Student: The target is neocarzinostatin, or possibly one domain of it, and the binder is a nanobody. Where do they meet?

Target sequence: MQISSRLTKAGMLGFAAVAALAISTAPASAAAAVTASPSSGLADGQSVTVTGTGFPAGASVAVSQCRENTTCTDTLATVTVGADGSFSAPYTVHKQFAATDWSTGTATSVNVDCAVDQCQLVAYLDATGPVGAKISFG

Starting nanobody: EVKLVESGGGLVQPGGSLRLSCAASGFTGILKYMGWYRQTPGKQRDLVADINDDGDTHYGDSVKGRFTISRDNTKNTVYLQMNSLKPEDTAVYYCAAAKGDGPLFNYWGQGTQVTVSS

Predicted complex (target, then binder):
Amino acid sequence: MQISSRLTKAGMLGFAAVAALAISTAPASAAAAVTASPSSGLADGQSVTVTGTGFPAGASVAVSQCRENTTCTDTLATVTVGADGSFSAPYTVHKQFAATDWSTGTATSVNVDCAVDQCQLVAYLDATGPVGAKISFG
Amino acid sequence: EVKLVESGGGLVQPGGSLRLSCAASGFTGILKYMGWYRQTPGKQRDLVADINDDGDTHYGDSVKGRFTISRDNTKNTVYLQMNSLKPEDTAVYYCAAAKGDGPLFNYWGQGTQVTVSS
């Protein structure tokens, strides 16, 4: 079962008898990642393309602009992950924004200035946790 | 899988009130975060209010003082009491939830229309 398991692509039985019955089939190199295009020299109010890879197919992902990955704007985009584990969605970025900081367990309102703080576009899913792409403004 | 169902939307005159409800199913335990967002055509979803499992609340600036969010943890249900409604409150209102400590909501209802017009 362990070593003798045959991971095949042909419509074979695979892992039938397993205690697992359901399989750790994801490749180790399939870590979730997010990119923004463009990611630098951005203008306030610019639309960028957010692309994710390595996400669970069919999942609904929330995308937001954050200081780091904890203090995010009140405006969200949602996108469904494709069958290949990827998604692509537009997001309108802002050089400054109001955000909610939940890092202490309670909500605190802050104003984020991306000229002072490192901003990211963050995609979130319970299975992956927050996954961010750094962005900078011109 | 968490499923969210909103109710309570409708047509109301300026100055009127509505109460929205949202029930979550498909989750055993207490959802860490629940909230309300609203969306007008061509725009992204904006926060109206959110609430954590301890009852701490946060409101968008345009609704502060007029809207009140509350929840019933025994039912995983969140409510939005909307008073002193204005035409600019016209939108589709979405219930949202998050299970863990993530900064973003990833479970959404289908939305309920609120229209404020005479």

Tutor: The site spans target strands bearing Leu76 and Tyr124 and a loop bearing Trp102. All structures and outcomes here come from computation, and none has been measured. Numbering runs sequentially along each chain, without an antibody scheme. Each mutant alters the best nanobody so far, the parent sequence.

Student: What happens with tyrosine 33 to phenylalanine and glycine 102 to asparagine?

Tutor: This mutant ranks far higher and becomes the parent sequence. In CDR1, ring 33 loses its hydroxyl but still rests against target Trp102. In CDR3, Asn102 reaches target Thr70, whereas glycine had no lasting contact. Either replacement could account for the gain.

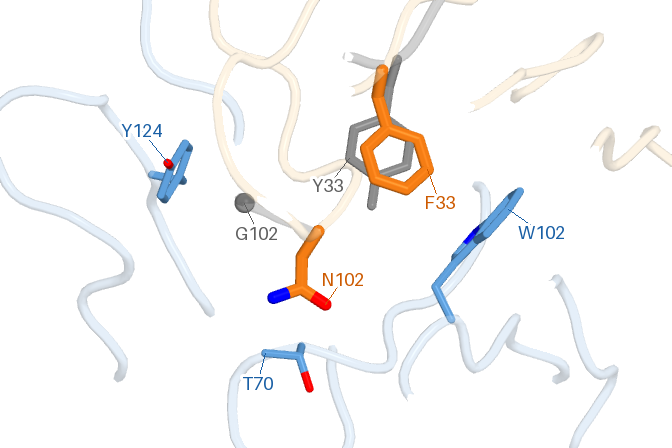
Tyrosine 33 to phenylalanine and glycine 102 to asparagine, with old side chains gray, new ones orange, and target Thr70, Trp102 and Tyr124 blue. In every panel, a dashed line is a polar contact in that particular model; the discussion ignores those that don't recur across predictions.

Student: And histidine 58 to lysine, in CDR2?

Tutor: It ranks lower. Lysine keeps the hydrogen bond to target Thr100 but loses contact with target Trp102, which a flat ring may suit better.

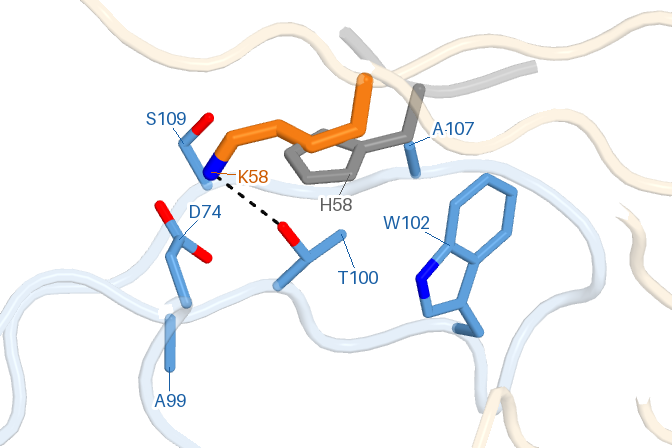
Histidine 58 to lysine, near target Thr100 and Trp102.

Student: What about threonine 57 to glutamate, histidine 58 to tryptophan and proline 103 to asparagine?

Tutor: Together they are predicted to be very harmful. The parent's His58 and Pro103 lie against target Trp102, and its Thr57 grazes it. The mutant cannot be placed reliably, so disruption around that tryptophan is only a guess.

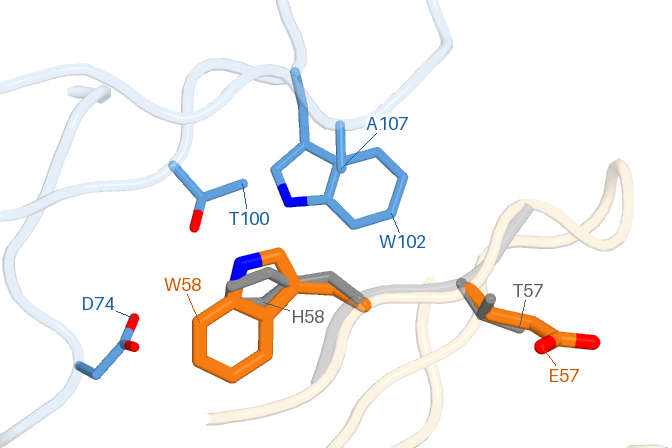
Histidine 58 to tryptophan and threonine 57 to glutamate, laid onto the parent's pose near target Thr100 and Trp102.

Student: Phenylalanine 33 to threonine, with asparagine 102 to tyrosine?

Tutor: That pair ranks lower. The new tyrosine trades target Thr70 for Asn69, Tyr124 and Pro130, but the small threonine loses target Trp102. Losing the ring at 33 may outweigh the added contacts.

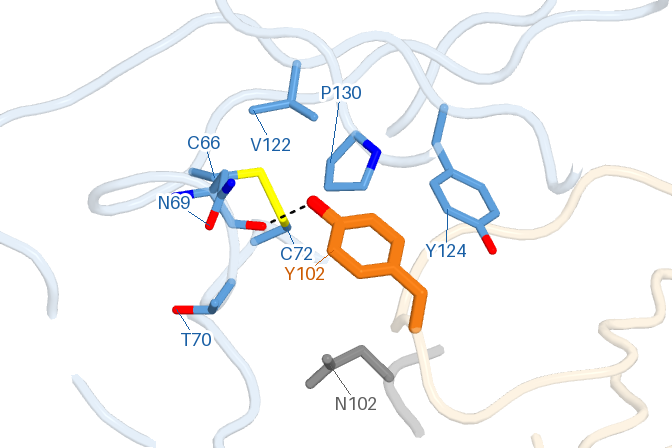
Asparagine 102 to tyrosine, near target Asn69, Tyr124 and Pro130.

Student: How do aspartate 56 to leucine and histidine 58 to tryptophan fare?

Tutor: They rank far lower. The original residues touch target Thr100, Trp102 and Thr106, while the mutant has no trustworthy arrangement. Both mutants with tryptophan at 58 fare badly, suggesting excess bulk, though neither isolates it.

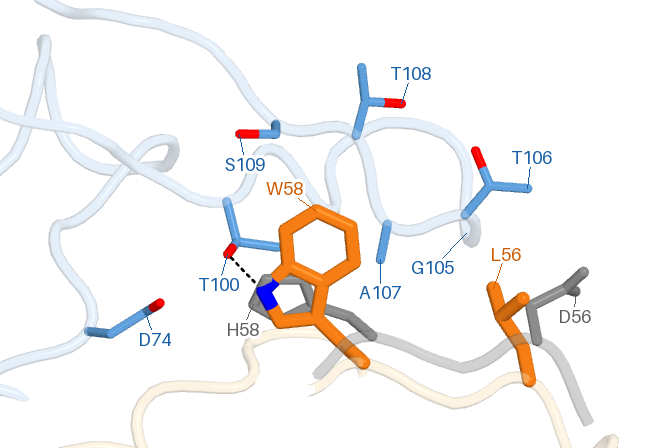
Histidine 58 to tryptophan and aspartate 56 to leucine, near target Thr100 and Thr106.

Student: Leucine 104 to tyrosine, in CDR3?

Tutor: This is predicted to weaken binding. Leucine sits against target Tyr124 and Pro130. Tyrosine exchanges Pro130 for target Cys72 and hydrogen-bonds to the target backbone at Asn69 and Thr70. However, binder Lys99 loses its salt bridge to target Asp126, so the larger ring may displace the loop.

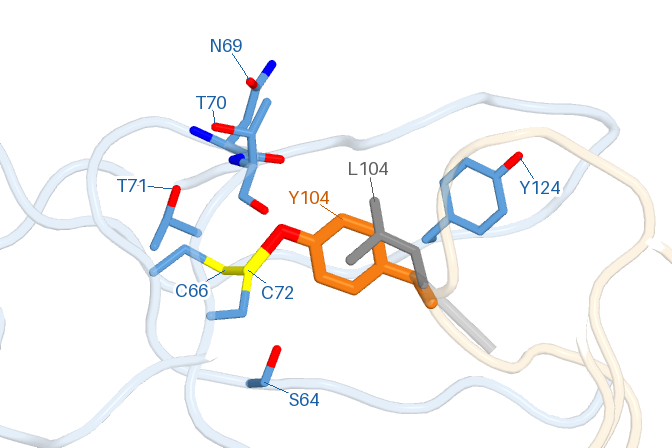
Leucine 104 to tyrosine, near target Asn69, Thr70 and Tyr124.

Student: Threonine 57 to alanine, proline 103 to phenylalanine and leucine 104 to proline?

Tutor: The mutant ranks far lower, and its placement is uncertain. The parent's Pro103 meets target Trp102, and its Leu104 meets target Tyr124. Proline restricts the backbone, so moving it could reshape CDR3.

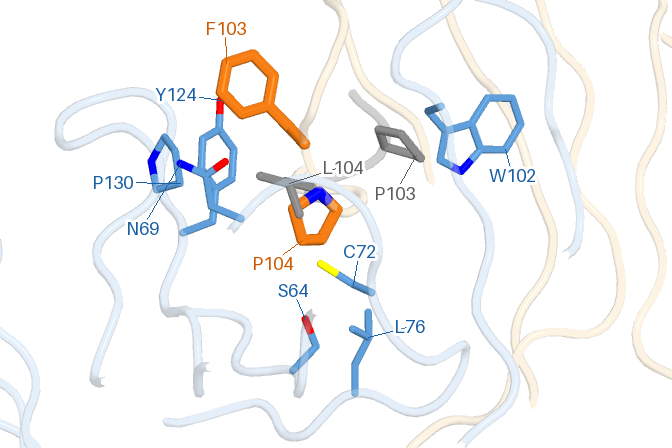
Leucine 104 to proline and proline 103 to phenylalanine, near target Trp102 and Tyr124.

Student: What does histidine 58 to arginine do?

Tutor: It is predicted to be harmful. Arginine keeps the bond to target Thr100 and adds a salt bridge to target Asp74. Like lysine, though, it loses target Trp102, which may matter more here.

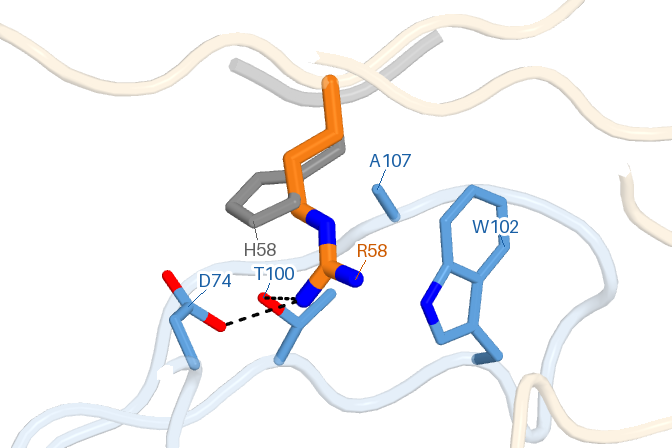
Histidine 58 to arginine, near target Asp74, Thr100 and Trp102.

Student: Aspartate 50 to serine, plus glycine 100 to alanine?

Tutor: These rank lower. Position 50 in CDR2 only brushes target Trp102 either way, and the alanine in CDR3 adds a faint touch on target Tyr124. The contacts do not explain the drop.

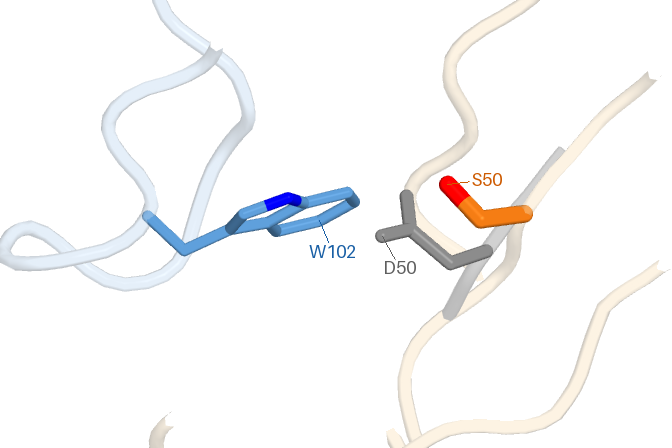
Aspartate 50 to serine, near target Trp102.

Student: Isoleucine 30 to threonine, aspartate 56 to asparagine and aspartate 101 to threonine?

Tutor: This mutant ranks higher, and all three enter the parent sequence. Position 56 keeps target Thr106, gives up target Trp102 and gains a hydrogen bond to the backbone of target Gly105. Binder Thr101 now skims that tryptophan, while position 30 stays off the interface. The new bond or the removal of two negative charges may help.

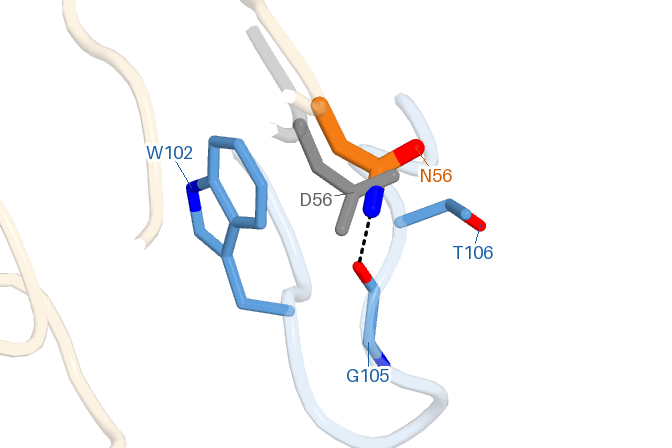
Aspartate 56 to asparagine, near target Trp102, Gly105 and Thr106.

Student: Phenylalanine 33 to tyrosine, asparagine 56 to aspartate and asparagine 102 to glycine?

Tutor: They are predicted to weaken binding greatly. They restore starting residues at positions touching target Trp102, Gly105, Thr106 and Thr70. Without a dependable structure, the cause stays unresolved.

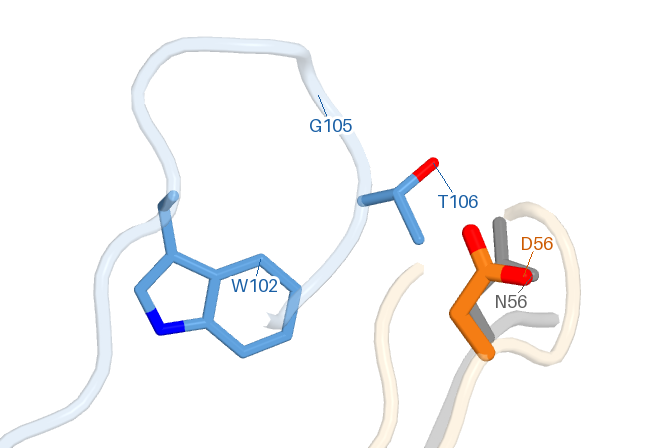
Asparagine 56 to aspartate, near target Gly105 and Thr106.

Student: How about aspartate 50 to glycine, asparagine 56 to arginine and tyrosine 107 to phenylalanine?

Tutor: That combination ranks far lower. Arginine keeps the bond to target Gly105 and adds one to target Thr106, but glycine loses a faint contact with target Trp102. In CDR3, phenylalanine lacks tyrosine's hydroxyl and loses the hydrogen bond to target Asp126, a plausible part of the cost.

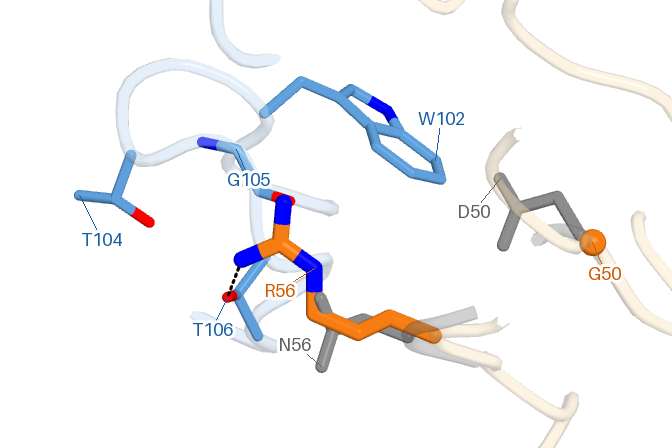
Asparagine 56 to arginine and aspartate 50 to glycine, near target Trp102, Gly105 and Thr106.

Student: Asparagine 52 to serine, asparagine 102 to serine and tyrosine 107 to histidine?

Tutor: The set is predicted to be very harmful. Histidine still bonds to target Asp126, but the serines may be too short. Binder Ser52 loses the bond to target Gly105 and hardly reaches target Trp102, and binder Ser102 only grazes target Thr70.

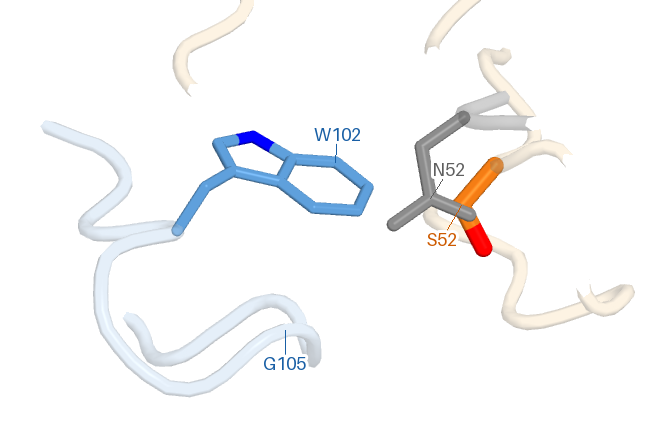
Asparagine 52 to serine, near target Trp102 and Gly105.

Student: And phenylalanine 33 to tyrosine alone?

Tutor: It ranks far lower, which isolates a preference for phenylalanine in this parent sequence. Both rings contact target Trp102, while binder Asn102 shifts from target Thr70 to Tyr124. The hydroxyl may be awkward to bury, but the contacts give no clear cause.

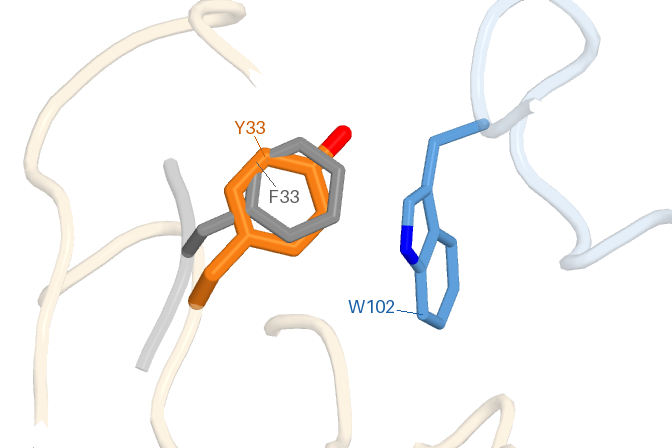
Phenylalanine 33 to tyrosine, beside target Trp102.

Student: Proline 103 to arginine?

Tutor: Predicted binding weakens. Arginine stays against target Trp102 and forms a salt bridge with target Asp74, but binder Lys99 loses its bridge to target Asp126. Proline's rigidity may be worth more than the new charge pair.

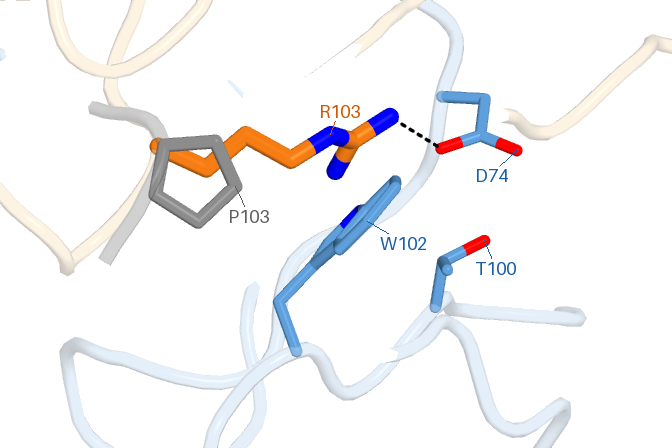
Proline 103 to arginine, near target Asp74 and Trp102.

Student: Alanine 98 to lysine, in CDR3?

Tutor: This is predicted to strengthen binding and joins the parent sequence. Alanine makes no stable contact, whereas lysine reaches target Trp102, perhaps because a long, positively charged side chain suits an aromatic face. Binder Lys32 and Phe33 also gain contact with target Gly105, although binder Asn56 and His58 lose their bonds to target Gly105 and Thr100.

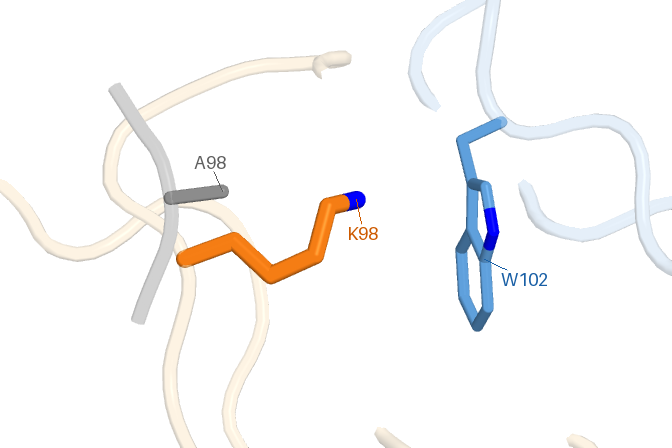
Alanine 98 to lysine, beside target Trp102.

Student: Asparagine 56 to serine, with asparagine 106 to tyrosine?

Tutor: The pair ranks far lower. Serine loses target Thr106. Tyrosine, in CDR3, lies against target Tyr124 and Asp126 but lacks asparagine's hydrogen bond to that aspartate. Either loss could contribute.

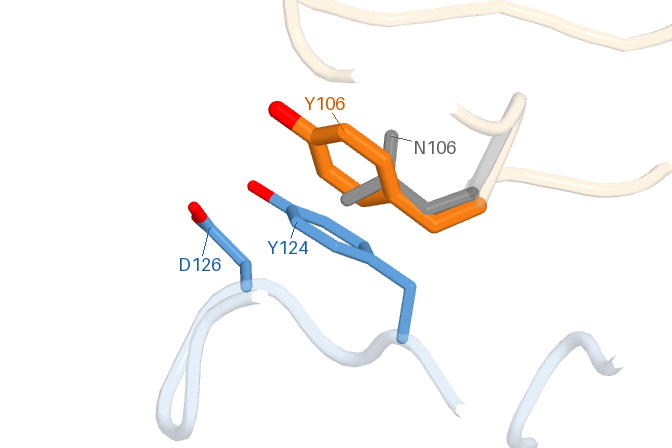
Asparagine 106 to tyrosine, near target Tyr124 and Asp126.

Student: Which design is best overall?

Tutor: The mutant that adds Lys98 to the retained Thr30, Phe33, Asn56, Thr101 and Asn102. It ranks far higher than the start, and its interface is predicted with confidence.

Final nanobody: EVKLVESGGGLVQPGGSLRLSCAASGFTGTLKFMGWYRQTPGKQRDLVADINDDGNTHYGDSVKGRFTISRDNTKNTVYLQMNSLKPEDTAVYYCAAKKGTNPLFNYWGQGTQVTVSS

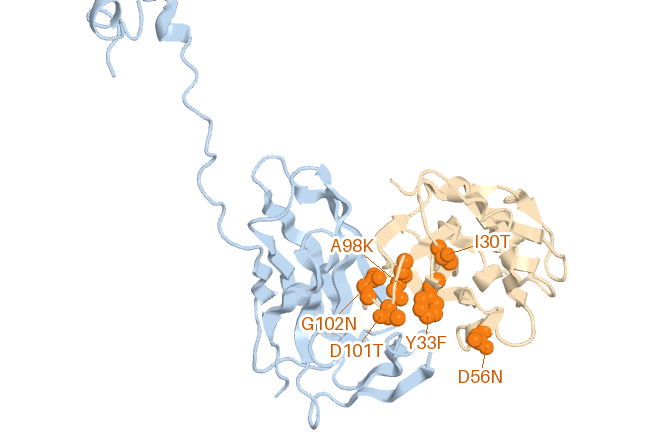
The whole final complex, with the target pale blue, the binder pale orange and side chains that differ from the start as orange spheres.

Student: So what does this target want from a binder?

Tutor: The predictions favor surrounding target Trp102, with the clearest evidence for a hydroxyl-free ring at binder 33 and lysine at 98. Single replacements also favor keeping binder His58 over long cations, rigid Pro103 over arginine, and aliphatic Leu104 over tyrosine.

Combined replacements suggest, less firmly, keeping asparagines at binder 52, 56 and 102, and hydrogen-bond donors at 106 and 107 facing target Asp126. Binder framework residues 44 to 47, Tyr37 and Trp108 meet the target stretch from Asp74 to Thr78, partly through backbone bonds, but are never varied.

The predictions argue against tyrosine at 33 and, tentatively, against tryptophan at 58 or moving the CDR3 proline. They also disfavor gaining a salt bridge to target Asp74 at the expense of existing contacts with target Trp102 or Asp126.